A tyrosine on a helix, with several methionines nearby, marks the binding site on the target, an antibiotic biosynthesis monooxygenase from Caldilineaceae. All structures and binding outcomes described here were calculated, and none was measured.

Target sequence: MTDRIRMVAEFTVKPENLAAFKRLVGQIVDLVARNEPDALSYEWFFNDDESICTILEVYKDVPAVNAHMANVGPTLYEIMDVAPMTLLHVCGAVPDEMKPTIASMGGTVHTPFAGITREFVAA

Starting design, a 66-residue minibinder: MSREEIHSPAGQRKIKEALFDYASSPLIDEYRDAVAEARRHNNRRIRRRIREIIGKLIRLIRLARR

Modelled complex:
């Protein structure tokens, strides 16, 4: 899976913004589900007191990442109004021309080193 | 950007601006078209499903009248 782009992001959520944050995340998940067949995984997770939300993302390739931004950029901007994005790791063979954009968003690029990926096999 | 800057109000404003610039850039214009087409396809699929449900209801009403 040499073309896949994986991301880990983290948002910090204050109690007074939690309801708005959950609503916006529901909207962004719905947009991804409806319009992004190449977003292979898009999952949001809370810590115990719901003060930190982590997202794990898997995209088929760089075109899928750009489609994601085209689809949900405005909604993600709204999320950041109610919760700072305090971590962004972009993992994969990222084109050099995308690296300044990722850095500008506070992200870091992590290149492939070693690993395996398995598909779920139906019995 | 440093970890300290990321957690600062000024750093967060820069991150939001960079996100907006990326989302608004000509670099993703071709992907906007693809997303718009996917959205229209999904809307047509939902509309077709609603018409099928309405059609079933009309048939049931007509059968009840007989």
């Amino acid at each position: 899976m040499t073309d896949r782009i994986r991301m880990v992001a983290e948002f910090t959520v204050k109690p007074e913004n939690l309801a708005a944050f959950k609503r916006l995340v529901g909207q962004i998940v719905d947009l991804v589900a409806r319009n992004e067949p190449d977003a292979l995984s898009y999952e949001w997770f809370f810590n115990d007191d719901e003060s930190i939300c982590t997202i794990l993302e898997v995209y088929k390739d760089v075109p899928a990442v750009n489609a994601h931004m085209a689809n949900v950029g405005p909604t993600l901007y709204e999320i950041m109004d109610v919760a700072p994005m305090t971590l962004l790791h972009v993992c994969g063979a990222v084109p050099d021309e995308m690296k300044p954009t990722i850095a500008s968003m506070g992200g870091t690029v992590h290149t492939p080193f070693a690993g395996i990926t398995r598909e779920f096999v139906a019995a | 950007m440093s970890r300290e800057e990321i957690h600062s109000p000024a750093g967060q404003r820069k991150i939001k601006e960079a996100l907006f610039d990326y989302a608004s850039s000509p670099l993703i214009d071709e992907y906007r078209d693809a997303v718009a087409e996917a959205r229209r396809h999904n809307n047509r699929r939902i509309r077709r499903r609603i018409r099928e449900i309405i059609g079933k209801l009309i048939r049931l009403i007509r059968l009840a009248r007989r």

The starting binder laid its second helix along the target's Met69, Tyr77, Met80 and Met105. Each mutant was made from the working design, the best so far, and compared with it.

## Mutant 1

I28E lowered predicted affinity. Binder Ile28, in the second helix, had packed against the target's Asn66, Met69 and Ala70, and the mutant could not be placed reliably. A charged carboxylate probably suited this largely nonpolar patch poorly.

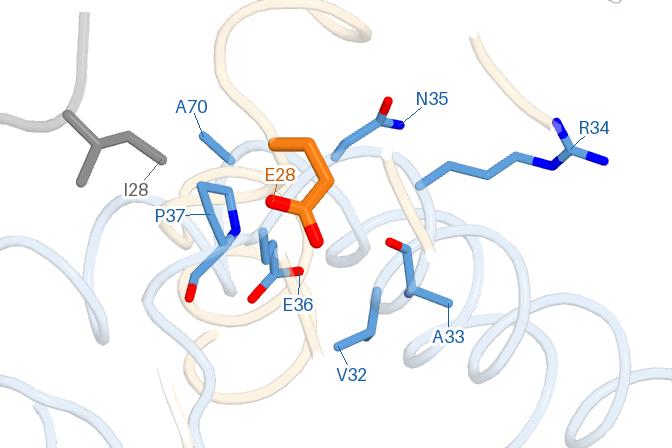
I28E overlaid on the earlier pose with target Val32 to Pro37 and Ala70, showing the old side chain in gray, the new in orange and the target in blue. Here and below, any dashes link polar atoms that lie close in one sampled model; the text follows the consensus of the predictions, so the two can differ.

## Mutant 2

Q12W/I28V/N42P was disfavored by the calculation. Binder Gln12 had touched target Pro84 and hydrogen-bonded to the Met85 backbone, whereas loop residue Asn42 only grazed target Arg34. No dependable pose emerged. Losing the glutamine's bond may have mattered, but its effect was not separated from the other changes.

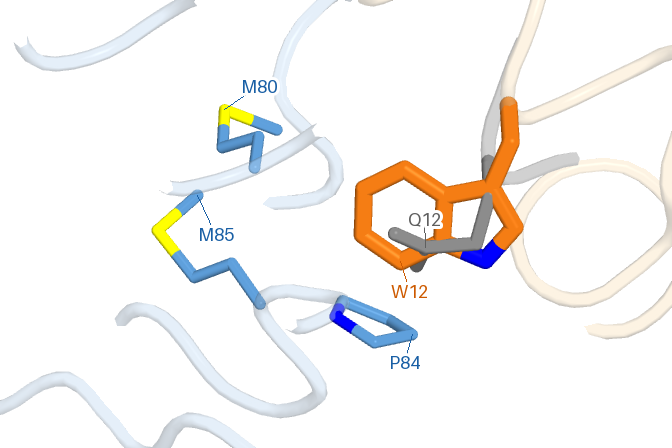
Q12W with target Met80, Pro84 and Met85.

## Mutant 3

With Y31P, predicted binding was weaker and the pose uncertain. Binder Tyr31 had rested on target Pro63, Asn66 and Ala67. Proline removed the aromatic ring and, lacking a backbone NH, may also have distorted the second helix.

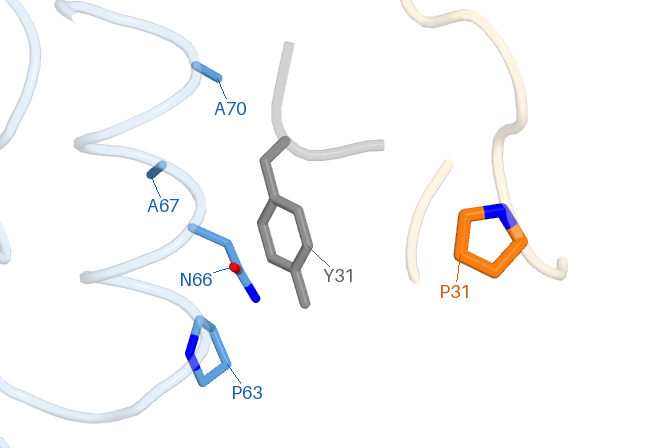
Y31P overlaid on the earlier pose with target Pro63, Asn66, Ala67 and Ala70.

## Mutant 4

A38G left predicted binding essentially unchanged. Binder Ala38 had touched target Asn35, and glycine made no lasting contact. Elsewhere, binder Arg32 gained a hydrogen bond to the target's Ala70 backbone while Val35 left target Ala67. The methyl group seemed dispensable, but the change was not kept.

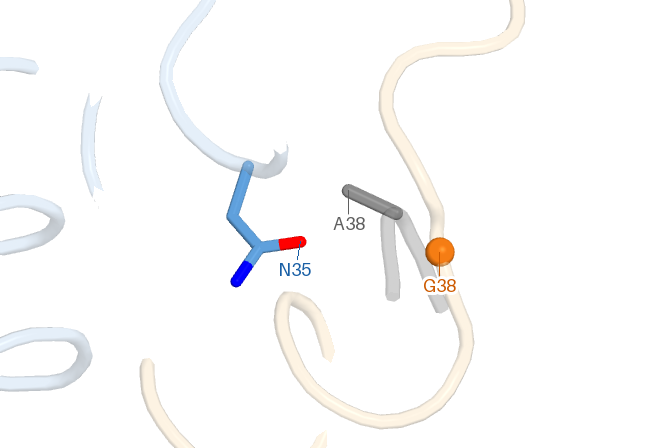
A38G with target Asn35.

## Mutant 5

Predicted affinity fell sharply with I15L/Y22N/I28L. Binder Ile15 had packed on target Met80, Met105 and Gly106, while Tyr22 covered target Met69, Thr101 and Met105 and hydrogen-bonded to Asn66. The mutant had no trustworthy pose. Asparagine could hardly fill a tyrosine's space, although the reshaped side chains at 15 and 28 may have shared the cost.

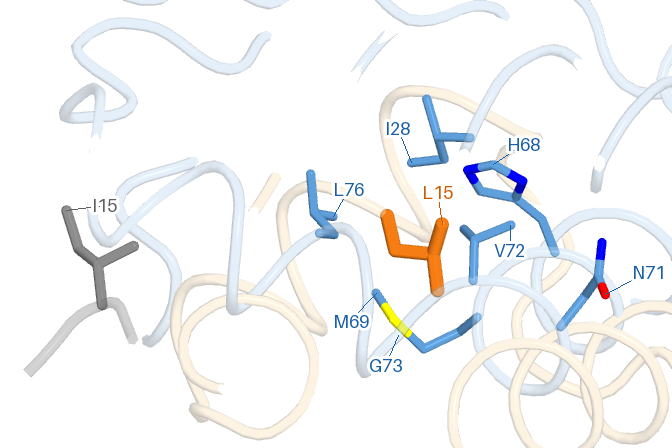
I15L overlaid on the earlier pose with target residues including Met69, Val72 and Leu76.

## Mutant 6

H7E/L19A was expected to be a much weaker binder. In the working design, His7 of the first helix touched target Thr86, and Leu19 lay against target Leu76 and Tyr77. The mutant's placement was unresolved. Alanine plausibly left a hydrophobic gap, but the new charge at 7 could also have contributed.

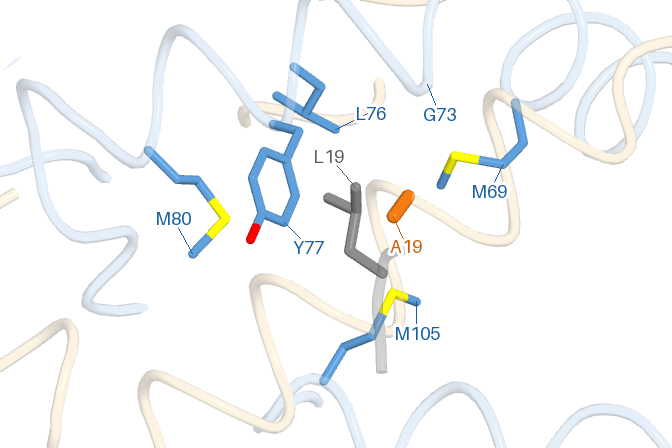
L19A overlaid on the earlier pose with target Met69, Leu76, Tyr77, Met80 and Met105.

## Mutant 7

M1S/Y22K/A38Q greatly reduced predicted binding and gave no reliable complex. Binder Met1 had only brushed target Ser104 and Gly106, and Ala38 had already appeared peripheral. Replacing the Tyr22 ring with a charge beside the target's methionines was the likeliest cause, though it was not tested alone.

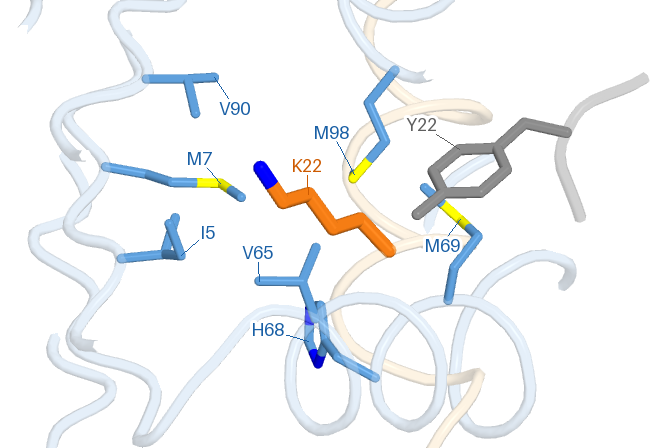
Y22K overlaid on the earlier pose with target residues including Val65, Met69 and Met98.

## Mutant 8

The calculation disfavored A18M/Y31H. Binder Ala18 had sat against target Ser104 and Met105, where methionine may have been too long. Histidine at 31 offered a smaller, more polar ring to target Pro63 and Ala67. With the pose in doubt, neither explanation could be confirmed.

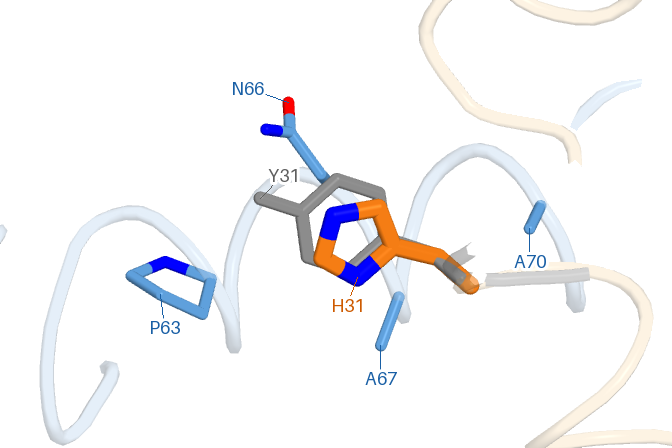
Y31H with target Pro63, Asn66, Ala67 and Ala70.

## Mutant 9

I15Y made predicted binding much weaker. Binder Ile15 had fitted among target Met80, Met105 and Gly106, and the tyrosine mutant found no convincing placement. This single change suggested that the space suited a compact aliphatic side chain better than a long ring with a hydroxyl.

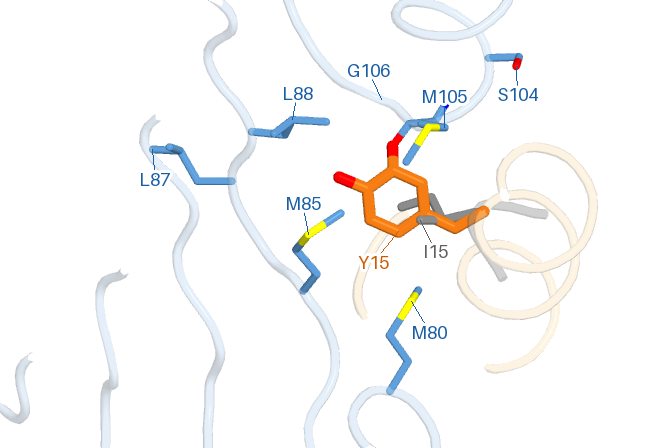
I15Y with target Met80, Met85, Leu88, Met105 and Gly106.

## Mutant 10

For I15L/L19M, predicted affinity fell and the pose was unreliable. These binder positions lay a helical turn apart, facing target Met105 and Leu76, respectively. Both stayed hydrophobic, so side-chain shape apparently mattered at one or both.

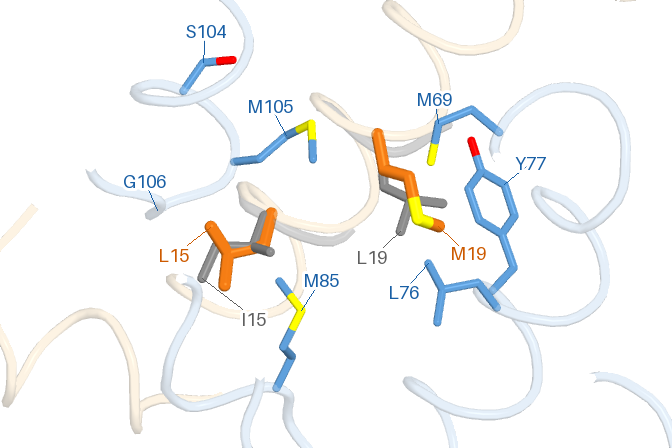
I15L/L19M with target Met69, Leu76, Tyr77, Met85 and Met105.

## Mutant 11

I28V had little effect on predicted affinity and was not retained. Valine kept the contacts with target Met69 and Ala70 but lost Asn66, while binder Arg39 came to touch target Asn35. A smaller nonpolar residue thus seemed acceptable here, pointing to Q12W or N42P as the problem in mutant 2.

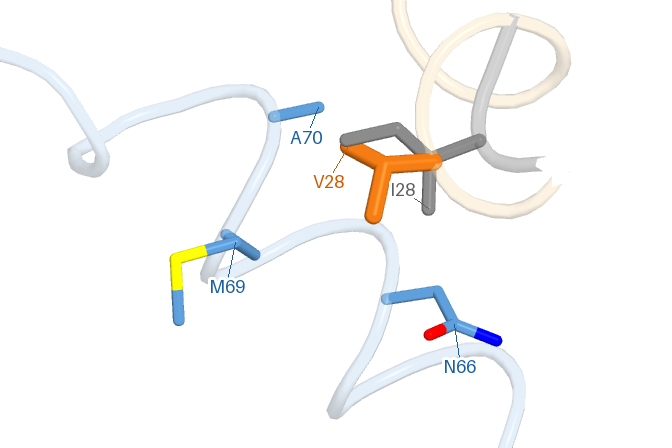
I28V with target Asn66, Met69 and Ala70.

## Mutant 12

I15L/Y22F was strongly disfavored by the calculation. Phenylalanine preserved the binder's ring at 22 but lacked a hydroxyl for bonding to target Asn66. No secure pose was found, and because leucine again altered the branching beside target Met105, the hydroxyl's importance remained unclear.

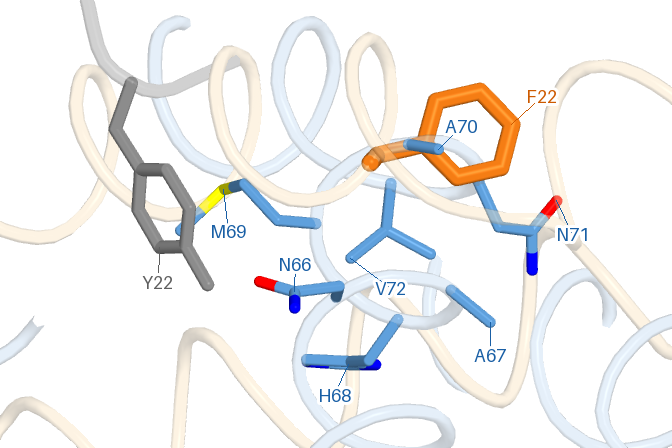
Y22F overlaid on the earlier pose with target Asn66 to Val72.

## Mutant 13

K16I caused a large drop in predicted affinity. Binder Lys16 had laid its chain across target Tyr77 and Met80 and formed a salt bridge with Asp81. Isoleucine, which left the pose undetermined, presumably lacked both the reach and the charge for this dual role.

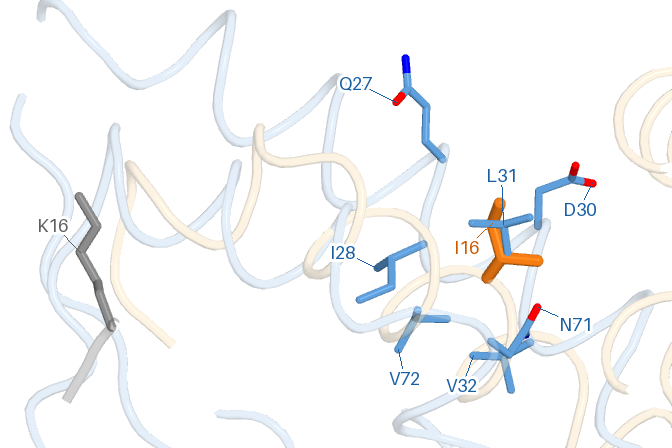
K16I overlaid on the earlier pose with target residues including Ile28, Leu31 and Val72.

## Mutant 14

Predicted binding was greatly reduced by I15L/A18E/L19A, and no credible complex resulted. The changes reshaped the binder at 15, put a charge where Ala18 had met target Met105, and shortened the side chain facing target Leu76 and Tyr77. Any of them could have disrupted the hydrophobic packing.

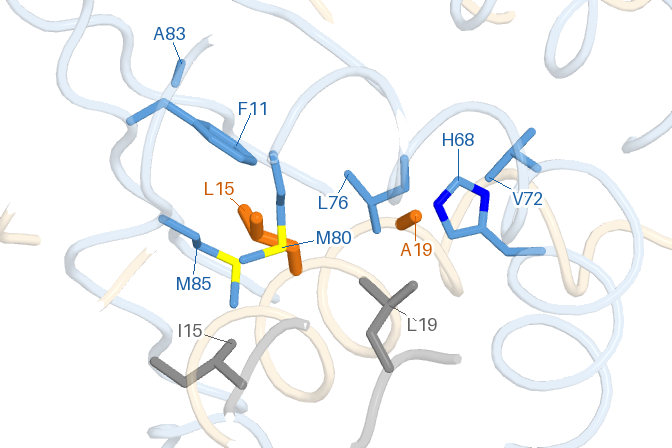
I15L/L19A overlaid on the earlier pose with target residues including Leu76, Met80 and Met85.

## Mutant 15

With L19W/A23F, predicted affinity rose, and this mutant became the working design. Binder Leu19 had touched target Leu76 and Tyr77. Tryptophan instead reached Met69, Leu76, Met80, Met85 and Met105, and hydrogen-bonded to the Met105 backbone. Binder Phe23 kept alanine's contact with target Met69 and added Gly73, Pro74 and Tyr77.

Binder Arg39 also met target Asn35, while Ile6 left target Gly106 and Ile15 left target Met80. The rings probably filled an underoccupied hydrophobic groove, though their separate contributions were unknown.

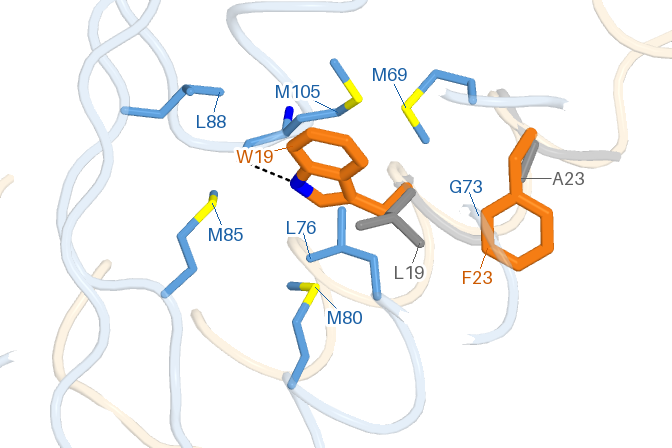
L19W/A23F with target Met69, Gly73, Leu76, Met80, Met85, Leu88 and Met105.

## Mutant 16

A34L gave much stronger predicted binding and was carried forward. Neither residue at this second-helix position made steady contact with the target, but the pose shifted. Binder Trp19 traded target Leu76 for Tyr77, and Phe23 traded target Pro74 for Leu76. Lys56, in the binder's third helix, gained a hydrogen bond to the target's Ala70 backbone, while Tyr22 lost its bond to target Asn66.

These contacts did not readily explain so large a gain. Leucine may have acted indirectly, by altering how the binder's helices packed.

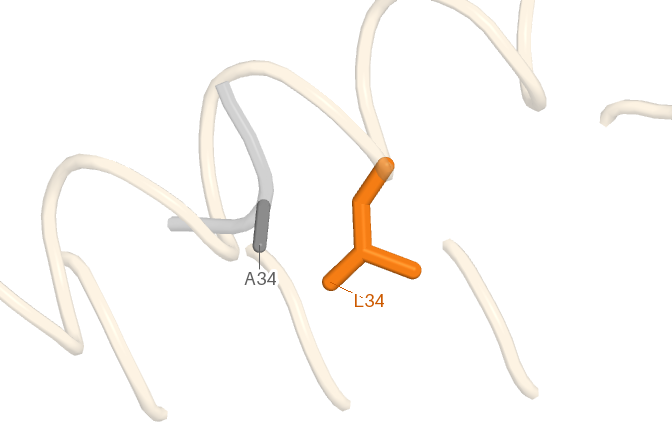
A34L, with the old binder overlaid on the new pose and no target residue near enough to draw.

## Mutant 17

P26A/E30L/I46V improved predicted binding, and all three changes were kept. None of the original residues had touched the target consistently. Binder Ala26 now packed on target Met69 and Ala70, Leu30 just grazed Ala70, and Val46 in the third helix made no steady contact.

Binder Leu27 also reached target Ala70, and Tyr22 regained its bond to target Asn66. Lys56 moved its hydrogen bond from the target's Ala70 backbone to that of Asn71, and Trp19 left target Tyr77. Removing proline may have let the second helix settle closer, but no change was isolated.

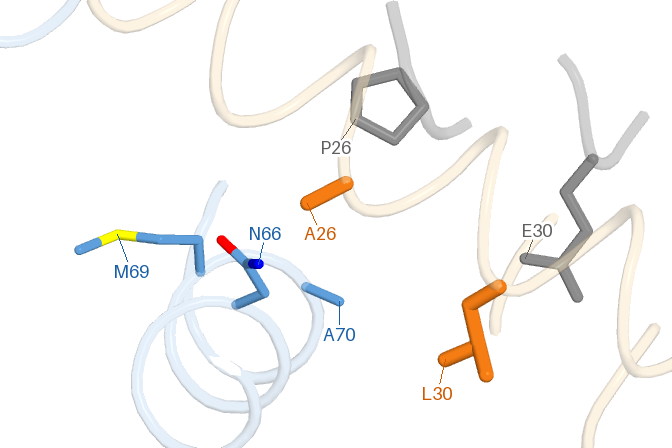
P26A/E30L with target Asn66, Met69 and Ala70.

## The final design

Mutant 17 was the best overall, carrying L19W/A23F/P26A/E30L/A34L/I46V. Its interface was modelled with confidence, and it was expected to be a much stronger binder than the starting design.

Final sequence: MSREEIHSPAGQRKIKEAWFDYFSSALIDLYRDLVAEARRHNNRRVRRRIREIIGKLIRLIRLARR

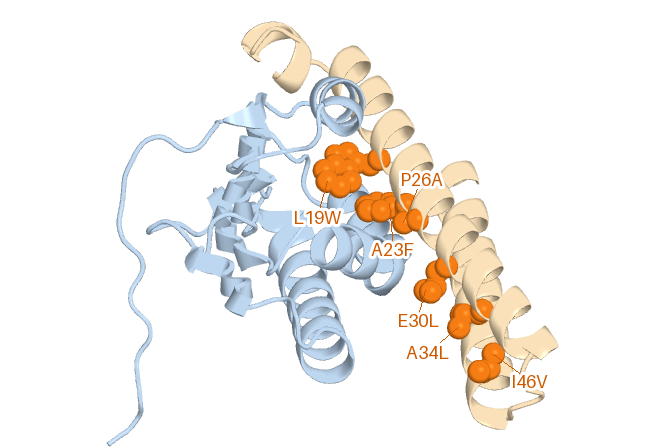
The final complex, with the target in pale blue, the binder in pale orange and the changed side chains as orange spheres.

## What the predictions favored

The predictions favored large aromatic side chains in the target's methionine-rich groove. Binder Trp19 lay among target Met69, Met80, Met85, Leu88 and Met105, with Phe23 against target Leu76 and Tyr77 and Tyr22 over target Met69 and Thr101. Isoleucine at 15 and alanine at 18 and 26 completed the packing, and leucine at 34 helped without steady target contact.

Polar contacts bordered this core: binder Lys16 with target Asp81, Gln12 with the target's Met85 backbone, and Tyr22 with target Asn66. In the final model the binder's third helix also contributed, pairing Lys56 with target Asn71 and Arg59 with target Glu78, while Leu60, Leu63 and Ala64 covered target Tyr77. Binder positions 28 and 31 were no longer among the main contacts.

The clearest changes to avoid, each tested alone on the starting design, were tyrosine at 15, isoleucine at 16, glutamate at 28 and proline at 31. Leucine at 15, alanine at 19 and every replacement tried for Tyr22 were also disfavored, although these appeared only alongside other changes.